A phenylalanine on one of the target's helices lay at the heart of the binding site, met by both chains of an antibody Fv. The target was a HigA-family addiction module antidote protein from Azospirillaceae, or possibly one domain of it.

Target sequence: MIIRREELEAVHPNLSDIVDATAAPFAPIHPGEILREEFLEPKGISAYRLAKDIGVPLTRITAILEGKRAITADTALRLSRYFRMSEGFWANLQAHHDIEVAKRALGDRLDTEVKALEAA

Starting Fv: VH: QVQLVESGGGVVQPGRSLRLSCAASGFTIYNSTMHWVRQAPGKGLEWVAVMFAGVNVTDYVDSVKGRFTISRDNSKNTLYLQMNRLRAEDTAVYYCAREQPRPARHPFSKYQINLYVWGQGTTVTVSS VL: DIQMTQSPSSLSASVGDRVTITCRASQGISNKLGWYQQKPGKAPKRLIYAASNLASGVPSRFSGSGSGTEFTLTISSVQPEDFVTYYCLQSDGTKGTFGGGTKVEIK

Modelled complex:
Amino acid sequence: MIIRREELEAVHPNLSDIVDATAAPFAPIHPGEILREEFLEPKGISAYRLAKDIGVPLTRITAILEGKRAITADTALRLSRYFRMSEGFWANLQAHHDIEVAKRALGDRLDTEVKALEAA
Amino acid sequence: QVQLVESGGGVVQPGRSLRLSCAASGFTIYNSTMHWVRQAPGKGLEWVAVMFAGVNVTDYVDSVKGRFTISRDNSKNTLYLQMNRLRAEDTAVYYCAREQPRPARHPFSKYQINLYVWGQGTTVTVSS
Amino acid sequence: DIQMTQSPSSLSASVGDRVTITCRASQGISNKLGWYQQKPGKAPKRLIYAASNLASGVPSRFSGSGSGTEFTLTISSVQPEDFVTYYCLQSDGTKGTFGGGTKVEIK
């Protein structure tokens, strides 16, 4: 496996969700950040235009982009249709974020406080 | 050594189901963005599906949406393609492919498909 | 949906010739294009990524250029093993689209 060193070190040296190694984790990546950086900014789509085009309140979009509001199923479906991706794209991304946040808040308490049900 | 081995191809009747497997070695499949690509006899390559590294997020070519499901089993280090309601036009050699790892906070950052490792393919024939 | 037009669909060349293959996208895709080689009965092999970056282990006679809507793969001096089929692959968003392919044949 060969990867350019400057690419690995320059972008996200401590977040390796697509590399073999991982350092201490950063805060989980909110779907709103992905929406802003990878879908809106590259295409020049404003929050106002997005809200209008998918038929939701502007304040909902701005709160999502600021990381203050989750992407609910209704908004997720509208985004997936708008960007022509699978209908579960945004919903599954939100679920992943929520699980990562919960895992960091629990630390080792999940293992120490909850015993797995034994198979029948 | 990074390697991909597909299996599960065969001859099936239209309307039936088939599950393809892609066993990965030399890397952790959960940490890789993985793809399925197919090639009908005498035809060119067609991209089919993606499963993104580190998340349960997928996408598909329109012709297979609702019929095909890409998934992975991390404990077996294996990628799957569940193919339901198969049609004659699904007849093809199916390849799995690994995307080049790159530094990013998430698998979508400045995303472009860059398939550096391919399996040898498994053949699916859908005929009466 | 982005359409990819790859041309020519086939070409004939002699060993040592310069060969040029073109892919055109229906809308701008920045540099999000790769080139792949496929020998008969074999899986594809990556040649070029991000329009112009030569993949590890690929001979320097291969080069890629272009951005936006028009992209070119060049083989500066075709060798006997190069008489095979070539595909471009674009990705803008989460989906990919291959070009129709170019078969390079010995004259």

All structures and outcomes were computed, from predicted models assessed at the interface, and none was measured. Numbering ran sequentially along each chain, without an antibody scheme.

The phenylalanine, target Phe89, was contacted by heavy-chain Val57 and Phe108 and light-chain Thr94. Nearby, heavy-chain CDR-H2 hydrogen-bonded to target Ser86 and Asn92, and light-chain Asp92 formed a salt bridge with target Lys43. Each trial mutated the reference, meaning the best design so far, initially the starting Fv.

## Trial 1

Heavy-chain V57I, P103H and S109I were combined. In CDR-H2, Val57 had packed against target Phe89, Asn92 and Leu93; in CDR-H3, Pro103 had grazed target Ile3, Leu8 and Val19, and Ser109 target Glu38. Compared with the reference, the mutations produced far looser predicted binding. No reliable pose emerged, possibly because Val57's niche had little spare room.

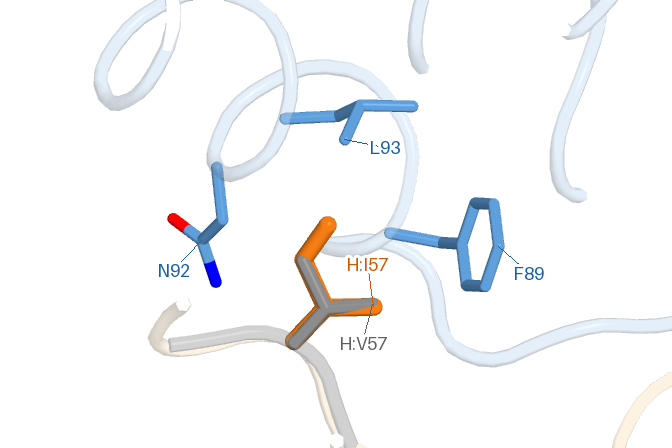
Heavy-chain V57I overlaid on the reference pose by target Phe89, Asn92 and Leu93 (old side chain gray, new orange, target blue). These views use one predicted model apiece and draw its polar contacts as dashes; the text counts only contacts that most of the models share.

## Trial 2

Heavy-chain D59T (CDR-H2) accompanied A104G and R105V (CDR-H3). Asp59 had contacted target Met85 and hydrogen-bonded to the Ser86 backbone. Arg105 had lain against target Ile29 and formed a salt bridge with Glu33, while Ala104 had no steady contact. Per the model, the mutations probably lowered affinity greatly. Placement became uncertain, plausibly because two charged anchors were removed together.

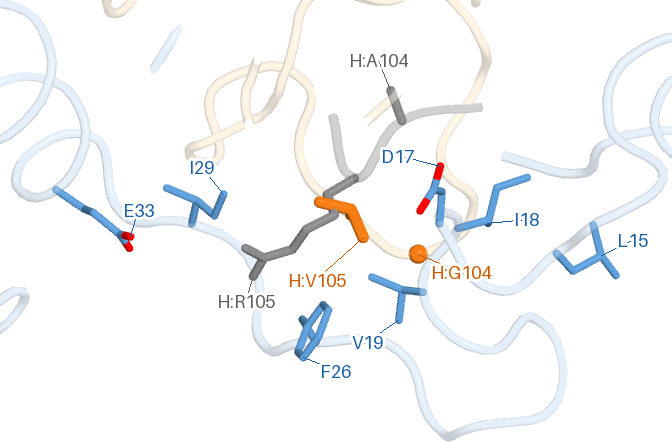
Heavy-chain R105V and A104G near target Phe26, Ile29 and Glu33.

## Trial 3

Heavy-chain R98W and A104L enlarged CDR-H3 residues that lacked stable target contacts. The variant was predicted to engage the target less tightly than the reference. Trp98 packed against target Leu15, and Leu104 brushed Phe26. The pose shifted, bringing heavy-chain Pro101 onto target Ile18 but Arg105 off target Ile29. The added hydrophobic contacts apparently did not offset the rearrangement.

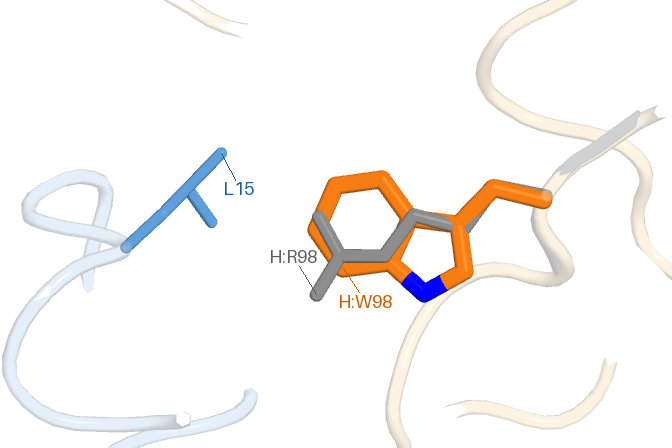
Heavy-chain R98W by target Leu15, with the reference overlaid on the new pose.

## Trial 4

Heavy-chain R105Y and S109A joined light-chain N53S (CDR-L2). Arg105 had contacted target Ile29 and Glu33, Ser109 had skimmed Glu38, and Asn53 had no regular partner. When these were introduced, predicted binding was sharply weakened. The complex could not be modelled confidently; tyrosine's lack of positive charge may have contributed.

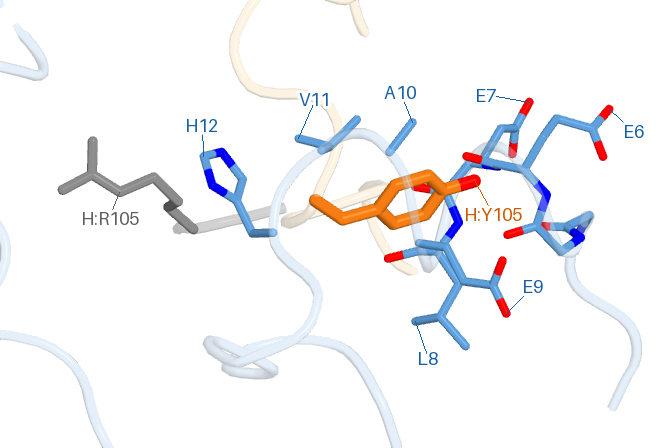
Heavy-chain R105Y overlaid on the reference pose, with target Arg4 through His12.

## Trial 5

Heavy-chain N31Y (CDR-H1), P101S and F108T (CDR-H3) were combined. Asn31 had grazed target Asp20, Pro101 had no steady contact, and Phe108 had rested on target Ile34, Phe89 and Leu93. The mutations produced far looser modelled binding, with no dependable pose. Threonine was perhaps too small and polar for that hydrophobic patch.

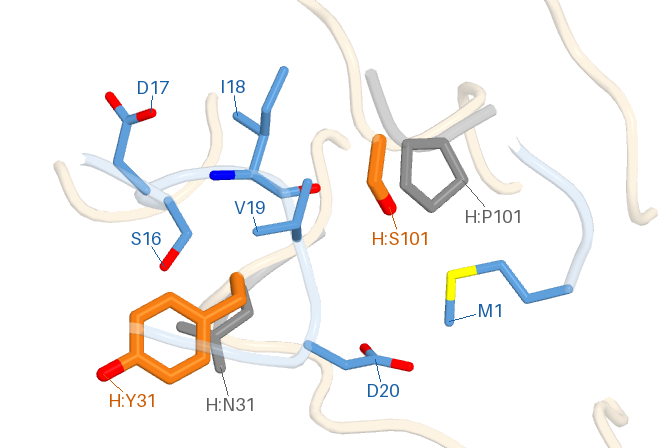
Heavy-chain N31Y and P101S overlaid on the reference pose, with target Ser16 through Asp20.

## Trial 6

Heavy-chain Q100Y (CDR-H3) and light-chain S56Q (CDR-L2) replaced residues without persistent target contacts. Per the model, the pair probably lowered affinity. Tyr100 hydrogen-bonded to the backbone of target Glu9 and Ala10, and Gln56 brushed Val11. However, the pose moved and heavy-chain Asp59 left target Met85, suggesting that peripheral bonds came at the central site's expense.

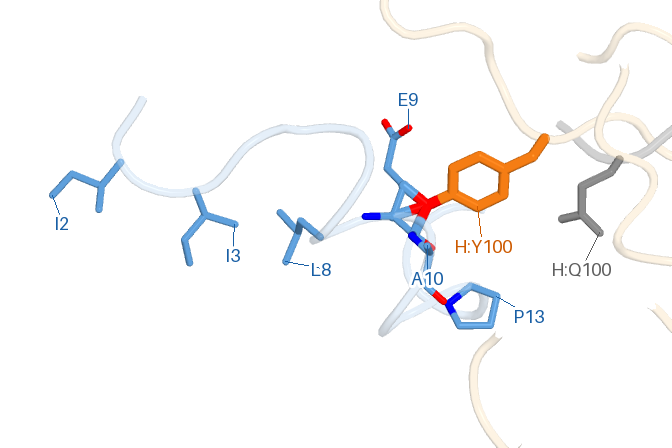
Heavy-chain Q100Y near target Glu9 and Ala10.

## Trial 7

Heavy-chain D59L and P103I replaced the aspartate beside target Met85 and Ser86 and the proline grazing target Ile3, Leu8 and Val19. The variant was predicted to engage the target far less tightly than the reference. Its pose was unresolved. Leucine's side chain could not hydrogen-bond to the Ser86 backbone, one possible cause.

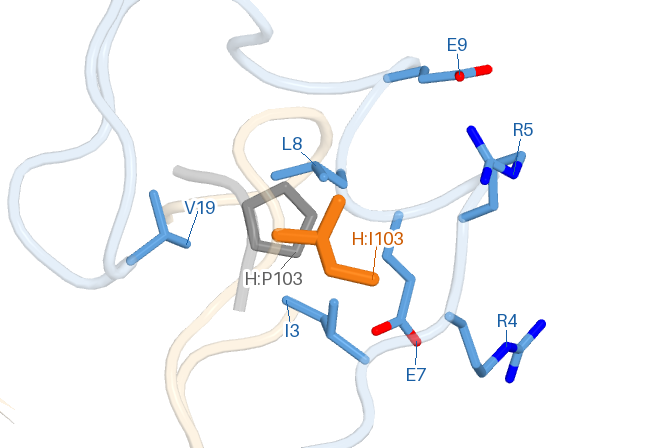
Heavy-chain P103I overlaid on the reference pose, with target Ile3, Leu8 and Val19.

## Trial 8

Heavy-chain R105S and H106R altered CDR-H3 neighbours. Both had touched target Ile29, with Arg105 also reaching Glu33, and His106 reaching Ile34 and Glu38. When the pair was introduced, predicted binding was greatly weakened and no credible pose remained. Moving the arginine along the loop kept its charge but presumably not the fit.

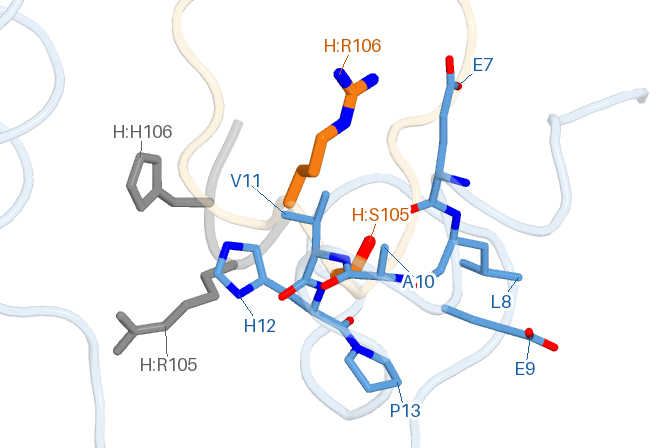
Heavy-chain H106R and R105S overlaid on the reference pose, with target Glu7 through Pro13.

## Trial 9

Heavy-chain A104S and R105K changed an alanine without steady contacts and the arginine at target Ile29 and Glu33. Compared with the reference, they produced far looser predicted binding, with uncertain placement. Lysine retained the charge, so arginine's reach and hydrogen-bonding geometry may have mattered, although A104S could also have been responsible.

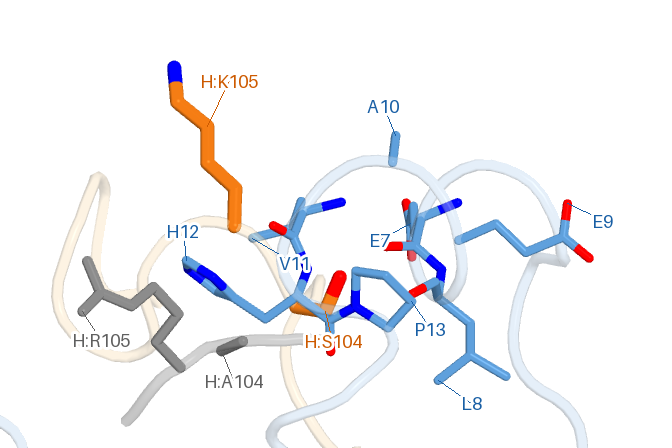
Heavy-chain R105K and A104S overlaid on the reference pose, with target Glu7 through Pro13.

## Trial 10

Heavy-chain R98I and S109G replaced an arginine with no regular target partner and a serine skimming target Glu38. Per the model, they probably lowered affinity. Ile98 also lacked a partner and Gly109 still skimmed Glu38, while a shifted pose put heavy-chain Pro101 and Tyr116 against target Leu15. These contacts did not explain the loss.

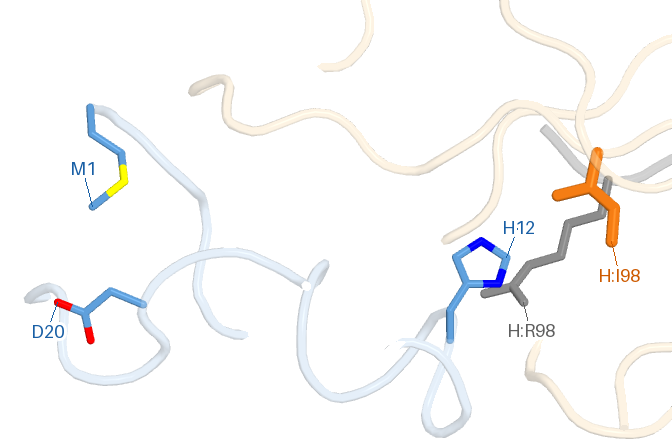
Heavy-chain R98I with target Met1, His12 and Asp20.

## Trial 11

Heavy-chain V57Y, P103Y and P107Y introduced tyrosines. Val57 had sat against target Phe89, Asn92 and Leu93, Pro103 had grazed target Ile3, Leu8 and Val19, and Pro107 had no stable contact. The variant was expected to engage the target far less tightly than the reference. It could not be placed reliably, perhaps through crowding at position 57 or reshaping of CDR-H3 without these prolines.

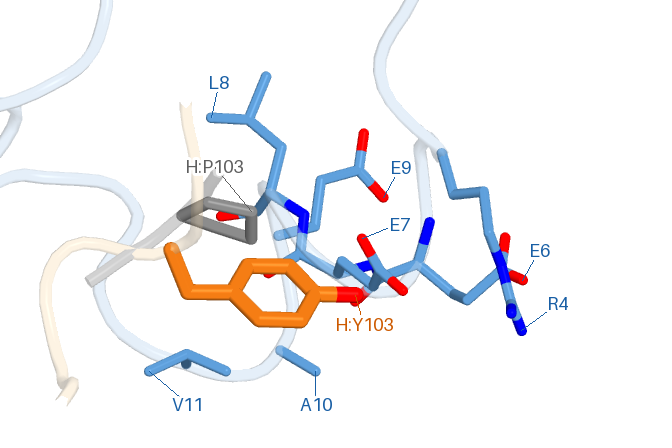
Heavy-chain P103Y overlaid on the reference pose, with target Glu6 through Val11.

## Trial 12

Heavy-chain R105Q accompanied light-chain S56E and T94S. Arg105 had contacted target Ile29 and Glu33, Ser56 had no steady partner, and Thr94 in CDR-L3 had packed against target Met85 and Phe89. When these were introduced, computed binding was severely weakened, with no trustworthy pose. Losing either arginine's charged group or threonine's methyl could have contributed.

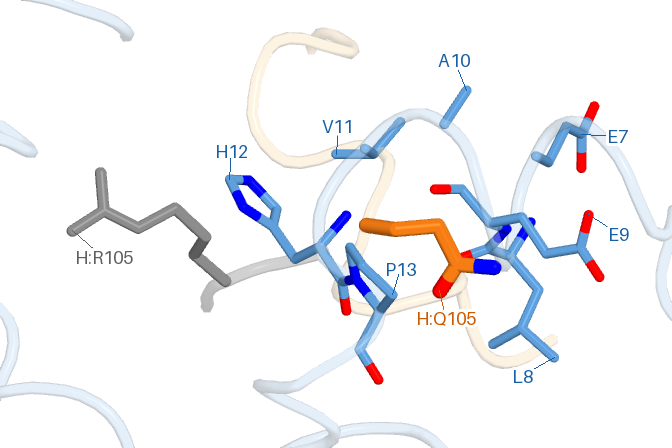
Heavy-chain R105Q overlaid on the reference pose, with target Glu7 through Pro13.

## Trial 13

Heavy-chain G54M (CDR-H2) and R98K replaced a glycine brushing target His96 and an arginine without lasting contacts. They produced predicted binding roughly equivalent to the reference, which was retained. Met54 packed against target Phe26, and its backbone hydrogen-bonded to His96; Lys98 found no partner. As the pose shifted, heavy-chain Asp59 gained packing with target Ser86, while Arg105 left target Ile29. Gains and losses may have cancelled.

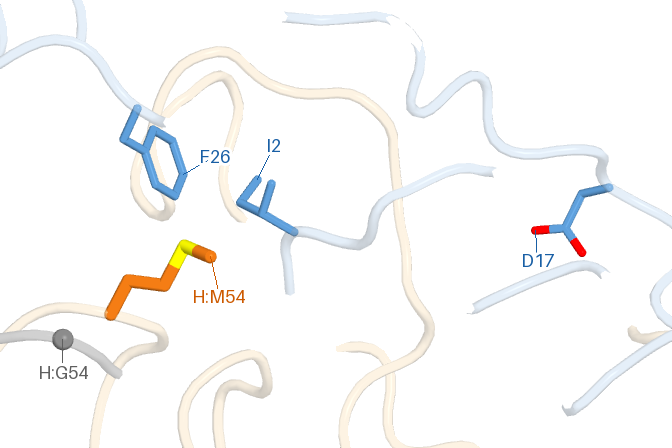
Heavy-chain G54M with target Ile2, Asp17 and Phe26.

## Trial 14

Heavy-chain P103K was paired with light-chain G93M (CDR-L3). Pro103 had grazed target Ile3, Leu8 and Val19, and Gly93 had no steady contact. Per the model, the pair probably boosted affinity, and it was carried forward in a new reference. Met93 packed against target Phe39, Lys43 and Phe83, and Lys103 against Ile18, although the shifted pose took heavy-chain Arg105 off target Ile29. Methionine's flexible, nonpolar side chain plausibly filled unused space beside the aromatic rings, but neither mutation was tested alone.

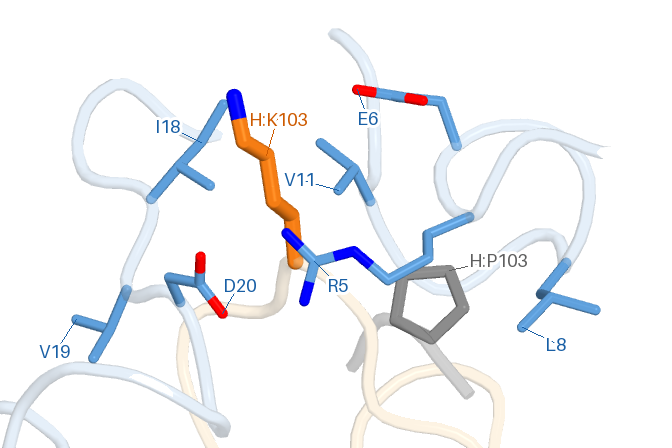
Heavy-chain P103K near target Ile18, Val19 and Asp20.

## Trial 15

Heavy-chain V55L (CDR-H2), R98S and F108L were combined. Val55 had lain against target His96, Arg98 had no stable partner, and Phe108 had covered target Ile34, Phe89 and Leu93. The variant was predicted to engage the target more tightly than the reference and replaced it. Both leucines kept their predecessors' contacts, and Ser98 made no steady ones. The pose adjusted, bringing heavy-chain framework Tyr60 against target Ser86 and Arg105 back onto target Ile29. Leucine at 108 may have preserved hydrophobic packing while allowing closer seating, though individual contributions were unresolved.

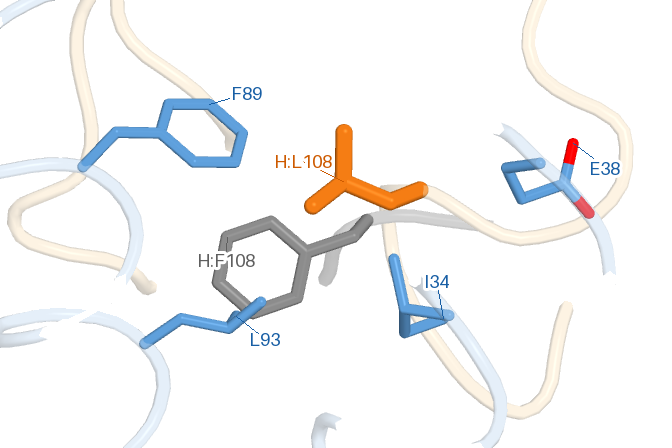
Heavy-chain F108L with target Ile34, Glu38, Phe89 and Leu93.

## Trial 16

Heavy-chain G54V joined R102I and H106L in CDR-H3. Gly54 had brushed target His96, Arg102 had skimmed target His12, and His106 had packed against target Ile29 and Ile34. When these were introduced, predicted binding was greatly weakened and the pose became uncertain. Branched valine may have strained CDR-H2, or leucine may have fitted less well than histidine's flat ring.

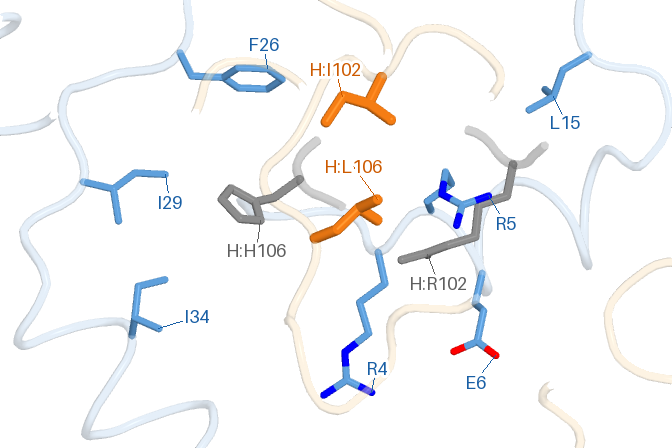
Heavy-chain H106L and R102I with target Phe26, Ile29 and Ile34.

## Trial 17

Heavy-chain N31Y and D59G replaced an asparagine now lacking steady contacts and the aspartate at target Met85 and Ser86. Compared with the reference, they produced far looser predicted binding, without a reliable pose. Loss of aspartate's hydrogen bond was a plausible cause, although N31Y had also featured in the large loss of trial 5.

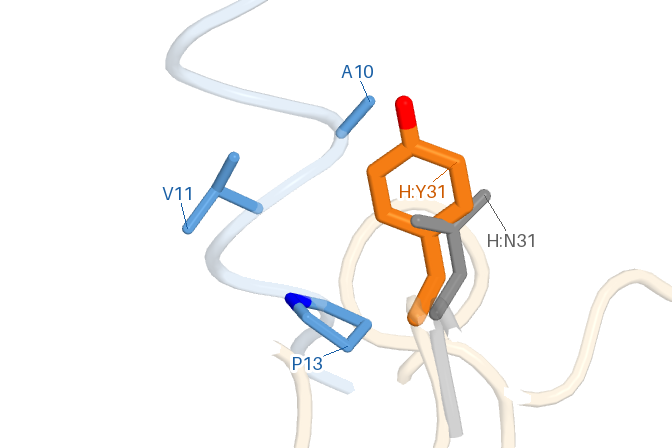
Heavy-chain N31Y overlaid on the reference pose, with target Ala10, Val11 and Pro13.

## Final design and target preferences

The best design came from trial 15, carrying heavy-chain V55L, R98S, P103K and F108L and light-chain G93M. It was predicted to bind far better than the starting Fv, with a confidently modelled interface.

Final Fv: VH: QVQLVESGGGVVQPGRSLRLSCAASGFTIYNSTMHWVRQAPGKGLEWVAVMFAGLNVTDYVDSVKGRFTISRDNSKNTLYLQMNRLRAEDTAVYYCASEQPRKARHPLSKYQINLYVWGQGTTVTVSS VL: DIQMTQSPSSLSASVGDRVTITCRASQGISNKLGWYQQKPGKAPKRLIYAASNLASGVPSRFSGSGSGTEFTLTISSVQPEDFVTYYCLQSDMTKGTFGGGTKVEIK

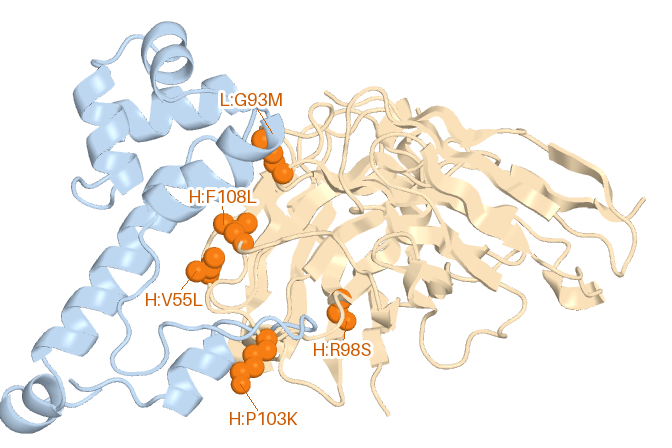
The final complex, with the target pale blue, the binder pale orange and mutated side chains as orange spheres.

The predictions favored nonpolar coverage of the target's helices: heavy-chain Val57 and Leu108 on target Phe89 and Leu93, heavy-chain Leu55 on target His96, light-chain Thr94 on target Met85 and Phe89, and light-chain Met93 between target Phe39 and Phe83.

They also favored keeping the surrounding polar anchors. Heavy-chain Asp59 bonded to the target Ser86 backbone, and the backbones of heavy-chain Asn56, Thr58 and Lys110 to target Asn92, Ser86 and Glu38, respectively. Light-chain Asp92 paired with target Lys43, while light-chain Lys95 and heavy-chain Lys65 bonded to the target Arg84 backbone. Heavy-chain His106 covered target Ile29 and Ile34. Heavy-chain Arg105 finished against target Phe26 and Ile29, bonded to the Ala27 backbone rather than Glu33, suggesting that reach and hydrogen bonding counted for more than that salt bridge.

Although mutations were always tested in groups, the predictions argued against replacing heavy-chain Asp59, Arg105 or His106, enlarging Val57, placing a small polar residue at 108, or adding contacts near the target's N-terminus at the expense of the central site.